Scientist: The target is a Cyanovirin-N domain-containing protein from Mortierellaceae: MAGNFTSSCRNMKLIDGHILYAECRDFQGEWFQSTLDLDEHLGNDNGVFRWYDKNFSHSAEDVRLVDGGTIAAKLRRWSDQQWESSSVSLNNMITNNDGRLEFSEF

The starting nanobody, numbered sequentially along its chain, is: QVQLVESGGGLVQPGGRLRLSCAASGFTFSIYAMQWYRQSPGTERELVAAISSTGSGSDYGDSVKGRFTISRDNAKTTVYLEMNSLKPEDTATYYCSAFIKRRDYWGRGTQVTVSS

Predicted structure:
């Protein structure tokens, strides 16, 4: 519901495995480069991505962006130290606010 | 410089108790989970217990469930292992461990010997 940045952004990629980059259109139709550090908003809850958490990349491997809008990785479980393949749609929480990527606040 | 320093090991009789401590430094302790492992000569290192960053969740190896308790004090940057009802098969070097920014860190270990 909140988010949906992919509808008005293009050229999505990950920088250093945790920084989302996109070119985002503002209200005037102009395109701006924008970044958002996903480590500020996304964590690893024992092998599953968790919003309103931090630092997922500290315990992740094989981090990649799928179809420009889904982050996928192997996440380490603290309980047994095994790796779990996990993914989450960034459209769930990331929005384009007038050319800027932002985490959706409630 | 991540450092993990275990202490509290020793010689104890079967049925006895020990409390291990692991003093941690060089990283933000409160945001990382912690683990205890053990290893006997000729065996693979085995996970004994794990605790979440806040201490709200814990898990144990099958051989120690009900006898060992992991805990942490984030203000003292220390993780503990309370070992009760000790058996000769618990004899091992015990290691404190953390996975920090995609690297495993280990202490030097503390020896626990359970023998009559």
């Amino acid at each position: 519901m909140a988010g949906n940045f992919t509808s008005s952004c293009r050229n999505m990629k990950l920088i250093d495995g945790h920084i989302l980059y996109a070119e985002c259109r503002d209200f005037q139709g102009e395109w701006f480069q924008s970044t958002l550090d996903l480590d500020e908003h996304l964590g690893n809850d024992n092998g599953v991505f968790r919003w309103y958490d931090k630092n997922f990349s500290h315990s992740a491997e094989d981090v990649r962006l799928v179809d420009g809008g889904t982050i996928a990785a192997k996440l380490r479980r603290w309980s047994d130290q095994q790796w779990e393949s996990s993914s989450v749609s960034l459209n769930n929480m990331i929005t384009n606010n007038d050319g800027r990527l932002e985490f959706s606040e409630f | 410089q991540v450092q993990l320093v275990e202490s509290g090991g020793g010689l104890v009789q079967p049925g006895g108790r020990l409390r291990l401590s692991c003093a941690a430094s060089g990283f933000t302790f409160s945001i990382y989970a912690m683990q205890w492992y053990r290893q006997s000569p000729g065996t693979e290192r085995e996970l004994v217990a794990a605790i979440s960053s806040t201490g709200s969740g814990s898990d144990y190896g099958d051989s120690v469930k009900g006898r060992f308790t992991i805990s942490r004090d984030n203000a003292k940057t220390t993780v503990y292992l309370e070992m009760n009802s000790l058996k000769p098969e618990d004899t091992a070097t015990y290691y404190c461990s953390a996975f920090i920014k995609r690297r495993d860190y280990w202490g030097r270990g503390t020896q626990v010997t359970v023998s009559s």

Colleague: All structures and binding outcomes here are computed, and none has been checked by experiment.

Scientist: What does S to G at position 53, in the binder's CDR2, do?

Colleague: The variant is a poorer predicted binder. Neither residue makes steady contact with the target, so contacts don't explain it, though glycine may loosen the loop. The starting design remains the template, the best so far, on which variants are built.

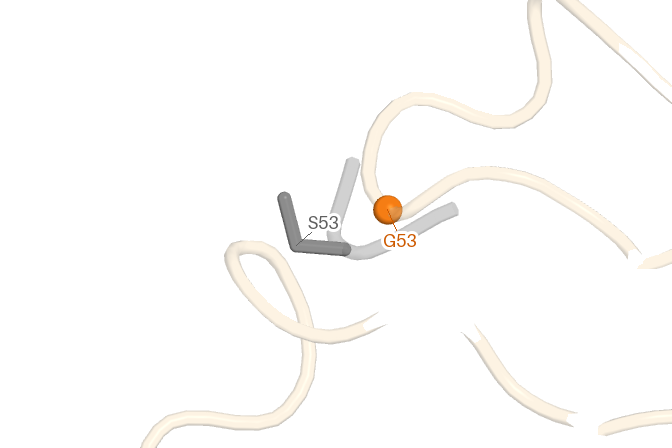
S to G at position 53, with no target residue near enough to draw; close-ups show old side chains gray, new ones orange and target residues blue. Here and below, any dashes link polar atoms that lie close in one sampled model; the discussion ignores those that don't recur across predictions.

Scientist: What about S to R at 52 in CDR2, with F to M at 99 and K to R at 101 in CDR3?

Colleague: Together they are expected to reduce affinity. R52 gains a salt bridge to target D45 but sits near the positive target R50. M99 keeps phenylalanine's partners, target S59, R76 and W83, while R101 only grazes target H58. Other framework and loop contacts rearrange too, so no single substitution can be blamed.

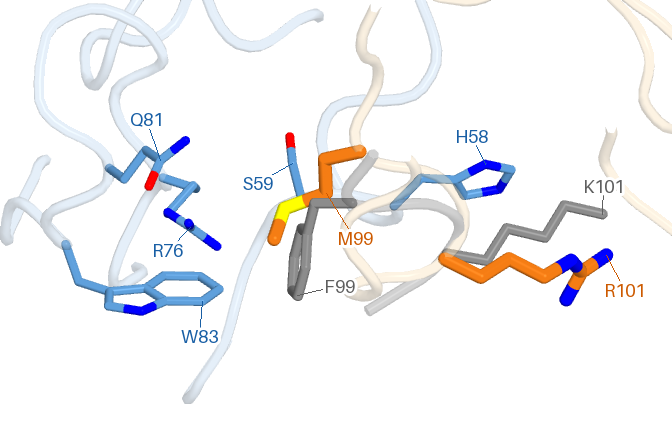
F to M at 99 and K to R at 101, with target H58, S59, R76, Q81 and W83.

Scientist: And K to I at position 101 alone?

Colleague: The predicted effect is positive, and this becomes the template. Both side chains rest against target H58. Isoleucine may offer the histidine ring a firmer nonpolar surface than a flexible, charged lysine does.

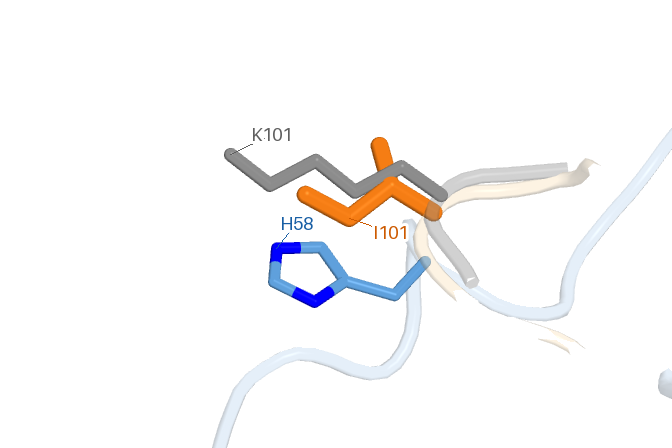
K to I at position 101, with target H58.

Scientist: How does D to N at position 104, in CDR3, fare?

Colleague: It is a poorer predicted binder. D104 forms a salt bridge with target R76, whereas neutral asparagine only brushes target R76 and Q81. The likely cost is losing the charge pair with no hydrogen bond to replace it.

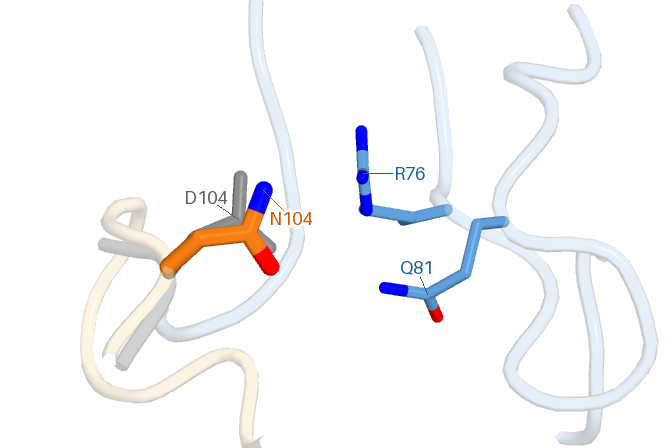
D to N at position 104, with target R76 and Q81.

Scientist: Back in CDR2, what comes of S to N at position 52?

Colleague: That is expected to enhance affinity, so N52 joins I101 in the template. Both serine and asparagine lie against target W78, and no new partner accounts for the gain. The slightly larger amide may simply fit the tryptophan better.

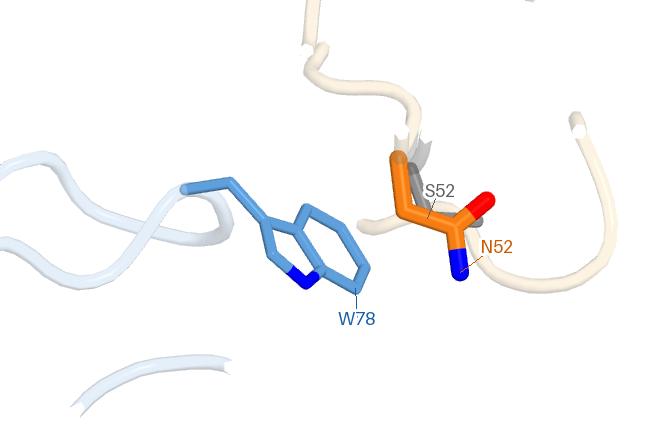
S to N at position 52, with target W78.

Scientist: What happens with A to Q at position 50, also in CDR2?

Colleague: The predicted effect is strongly negative. The alanine nestles against target W78 and S79, and with glutamine the complex can't be modelled reliably. I infer that there is little room for a longer side chain.

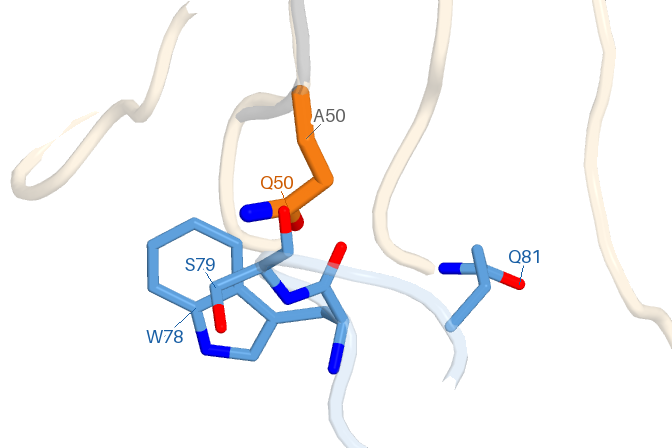
A to Q at position 50, laid onto the template's pose, with target W78, S79 and Q81.

Scientist: And N to L at position 52?

Colleague: It is a much poorer predicted binder. Leucine still touches target W78 and also reaches target D45, R50 and D53, but the nanobody shifts. Despite some new contacts, binder Y32 loses its hydrogen bond to target H58, and framework L47 leaves target D80. A greasy side chain probably suits those charged neighbors badly, so N52 stays.

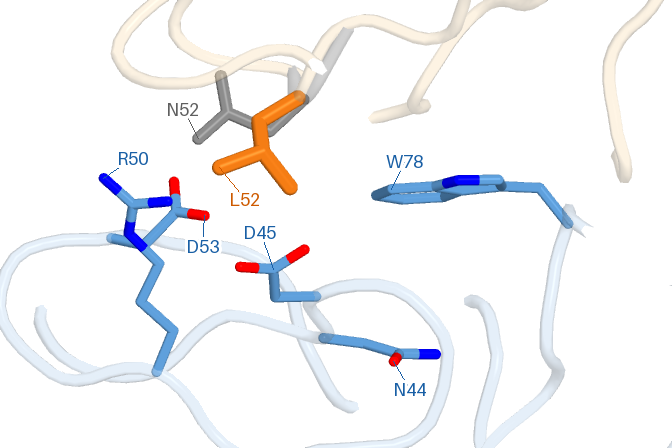
N to L at position 52, with the old binder laid onto the new pose and target N44, D45, R50, D53 and W78.

Scientist: Next door, what does I to W at position 51 do?

Colleague: It is expected to reduce affinity sharply. The isoleucine hardly meets target W78, yet the variant has no dependable binding pose. Tryptophan's bulk may distort the stretch carrying binder A50 and N52.

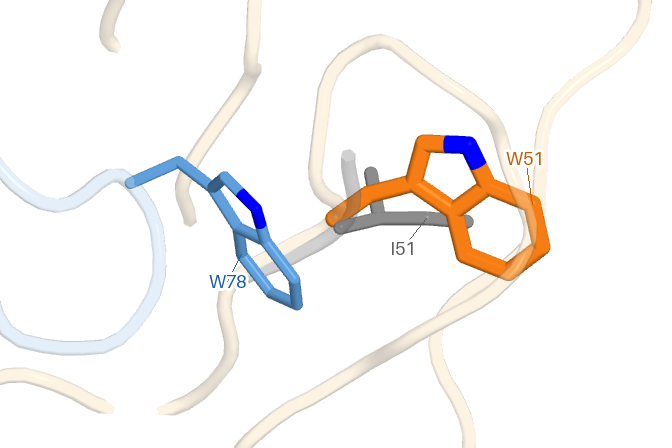
I to W at position 51, laid onto the template's pose, with target W78.

Scientist: Suppose we combine I to Q at 51, I to N at 100 and D to Q at 104.

Colleague: The predicted effect is strongly negative. In the template, I51 and CDR3's I100 only skim target W78 and H58, respectively, while D104 pairs with target R76. The variant can't be placed with confidence, leaving no new contacts to interpret and no way to separate the substitutions.

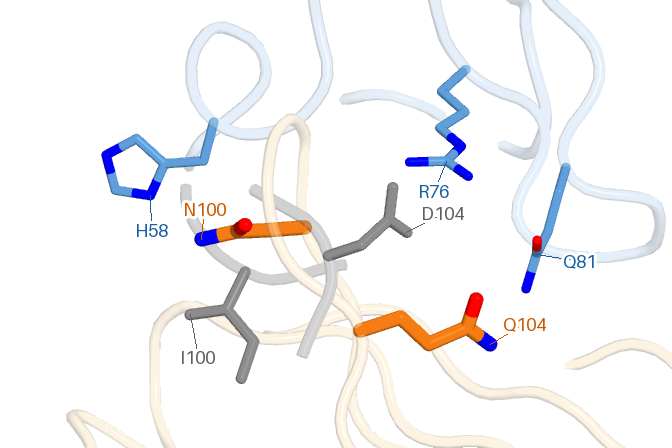
D to Q at 104 and I to N at 100, with target H58, R76 and Q81.

Scientist: How about I to T at position 101?

Colleague: That makes a far poorer predicted binder. Threonine keeps a main-chain hydrogen bond with target H58 but loses isoleucine's packing against it. Binder R102 also loses a hydrogen bond to the backbone of target S57. The larger nonpolar side chain seems to help seat CDR3.

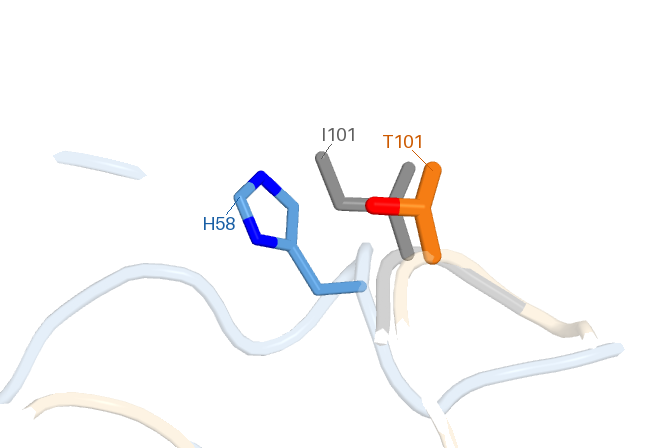
I to T at position 101, with target H58.

Scientist: In CDR2, what about S to K at 53, T to D at 54 and G to E at 57?

Colleague: The set is expected to enhance affinity, and all three enter the template. Binder K53 forms a salt bridge with target D53, where serine had no steady partner. Position 54 still makes no lasting contact. E57 lies against target W78, which glycine scarcely reached, although it approaches the like-charged target D45. The bridge and added packing are plausible contributors, but neither is tested alone.

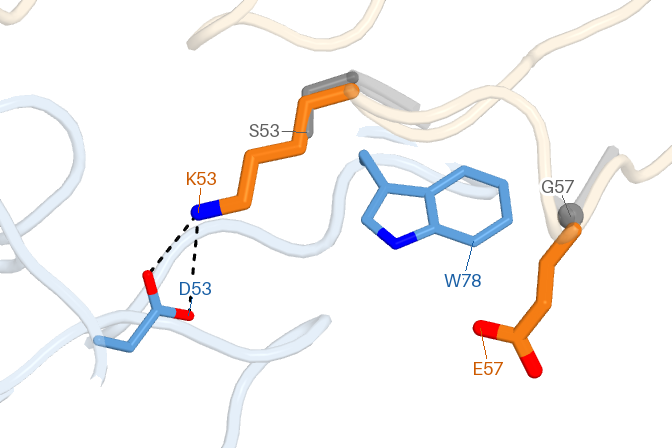
G to E at 57 and S to K at 53, with target D53 and W78.

Scientist: Then I to T at 31 in CDR1, E to I at 57 and R to Q at 102 in CDR3?

Colleague: This variant is a much poorer predicted binder. T31 gives up a faint contact with target N55. I57 keeps the packing on target W78 without the charge conflict. Q102 hydrogen-bonds to the target backbone at S57, H58 and A60, but lacks arginine's packing on H58. Binder Y32 also stops packing on that histidine, and binder D59 leaves target S79. Those losses may outweigh any electrostatic relief.

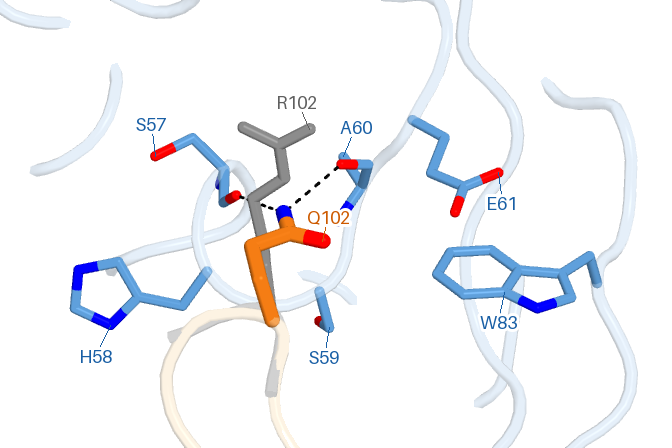
R to Q at position 102, with target S57, H58, S59, A60, E61 and W83.

Scientist: What does I to K at position 51 give?

Colleague: Predicted binding is essentially unchanged, and the template keeps I51. Lysine, like isoleucine, only grazes target W78. The position apparently accepts a slender, flexible side chain more readily than a bulky ring.

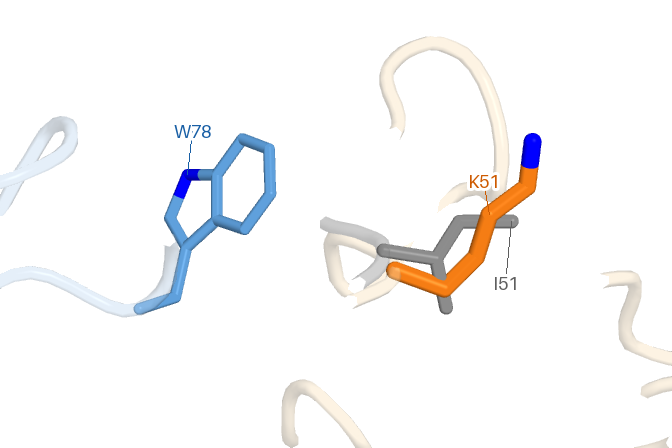
I to K at position 51, with target W78.

Scientist: And D to Q at position 104 by itself?

Colleague: The predicted effect is about neutral, so D104 stays. A hydrogen bond to target R76 replaces the salt bridge. Glutamine is one carbon longer than asparagine, which may let it reach the arginine, although the template has changed since that variant. Here, negative charge appears optional if a polar link survives.

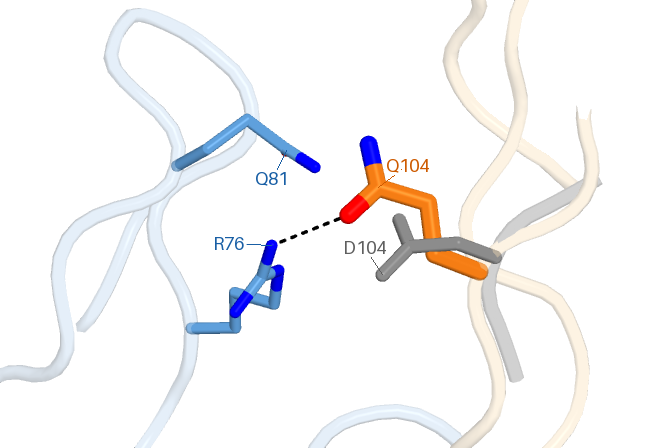
D to Q at position 104, with target R76 and Q81.

Scientist: How does F to K at position 99 turn out?

Colleague: It is expected to reduce affinity greatly. Lysine touches the same target residues, S59, R76 and W83, but brings a positive charge close to the arginine, and binder Q35 loses its hydrogen bond to target Q81. Repulsion and the missing aromatic ring probably both hurt.

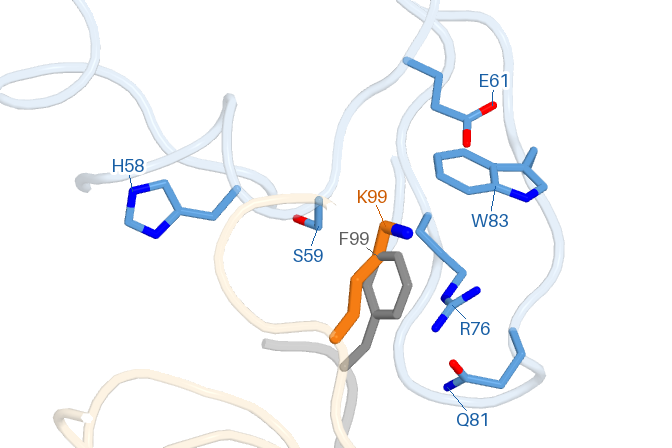
F to K at position 99, with target H58, S59, E61, R76, Q81 and W83.

Scientist: And the opposite charge, F to D at position 99?

Colleague: That is also a poorer predicted binder, though less drastically. Aspartate makes a salt bridge with target R76 but gives up all of phenylalanine's packing. Covering this patch with a broad ring seems worth more than pairing its charge.

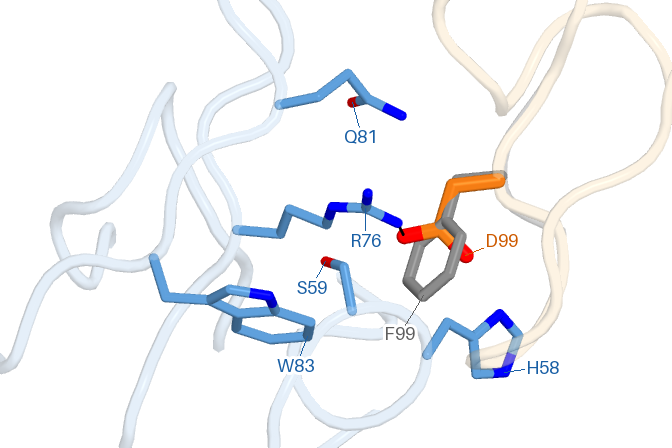
F to D at position 99, with target H58, S59, R76, Q81 and W83.

Scientist: What about A to S at 33 in CDR1, S to Y at 58 in CDR2 and F to E at 99?

Colleague: The predicted effect is strongly negative. S33 lies against target W78 as alanine did, and binder position 58 remains at that residue's fringe. E99 forms a salt bridge with target R76 and still touches target S59, but misses W83. Binder D59 also loses target S79. This resembles the aspartate result, though the other substitutions may share responsibility.

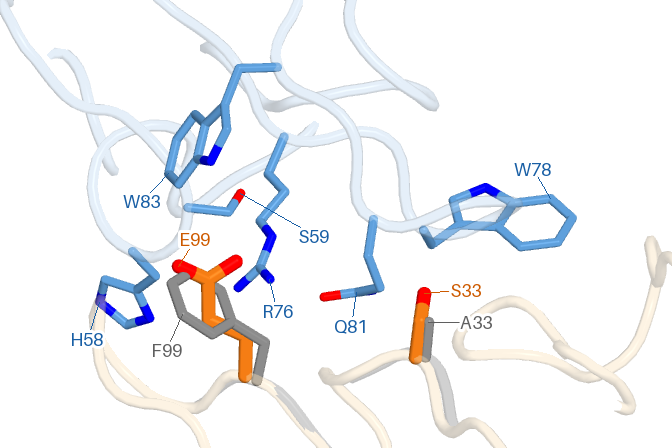
F to E at 99 and A to S at 33, with target H58, S59, R76, W78, Q81 and W83.

Scientist: And Y to G at 32 and Q to H at 35, both in CDR1, with D to E at 104?

Colleague: The combination is a far poorer predicted binder. H35 preserves glutamine's hydrogen bonds to target Q81 and the W78 backbone. E104 keeps the salt bridge to target R76 and adds a hydrogen bond to Q81. G32, however, loses both tyrosine's hydrogen bond and its packing with target H58, and binder D59 again leaves target S79. The missing tyrosine is the likeliest cause, but it isn't isolated.

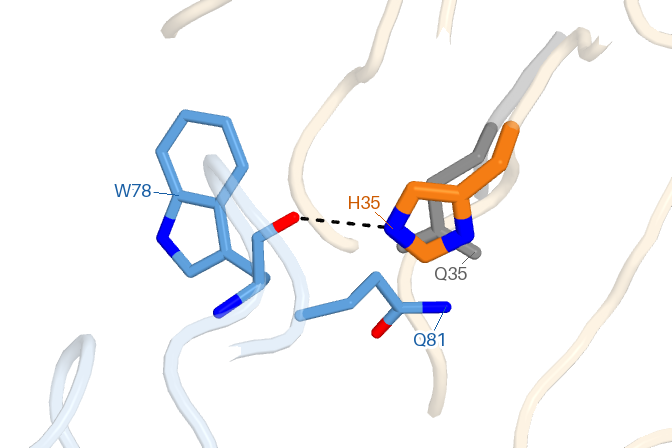
Q to H at position 35, with target W78 and Q81.

Scientist: Which design comes out best overall?

Colleague: The template carrying N52, K53, D54, E57 and I101. It is a far better predicted binder than the start, with a confidently modelled interface: QVQLVESGGGLVQPGGRLRLSCAASGFTFSIYAMQWYRQSPGTERELVAAINKDGSESDYGDSVKGRFTISRDNAKTTVYLEMNSLKPEDTATYYCSAFIIRRDYWGRGTQVTVSS

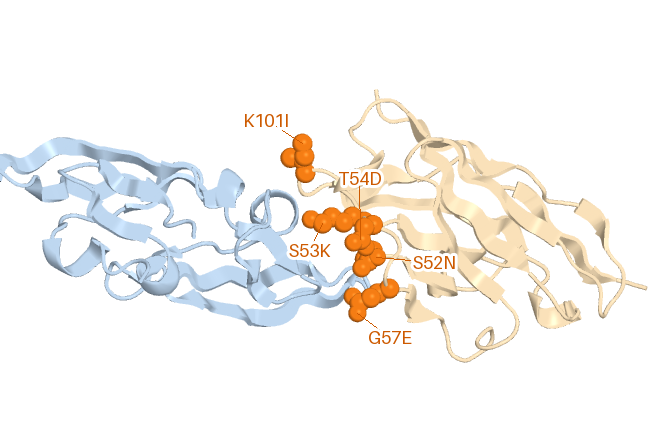
The final complex, with the target pale blue, the binder pale orange and side chains that differ from the start as orange spheres.

Scientist: So what does this target want from a binder?

Colleague: The predictions favor close packing around target H58, W78 and the patch formed by S59, R76 and W83. At H58, they favor a nonpolar isoleucine at binder position 101, flanked by the packing and hydrogen bonds of Y32 and R102. The patch is best served by aromatic F99, with aspartate or glutamine at 104 reaching target R76.

Around target W78, they favor a small residue at binder position 50 and a modest polar one, asparagine, at 52, with A33 alongside and Q35 bonding to target Q81. Binder K53, paired with target D53, is favored as part of a set with D54 and E57.

They disfavor added bulk at binder position 50, tryptophan at 51, leucine at 52, glycine at 53, charge at 99, threonine at 101 and asparagine at 104. A new salt bridge is not expected to help when it costs the aromatic packing at 99.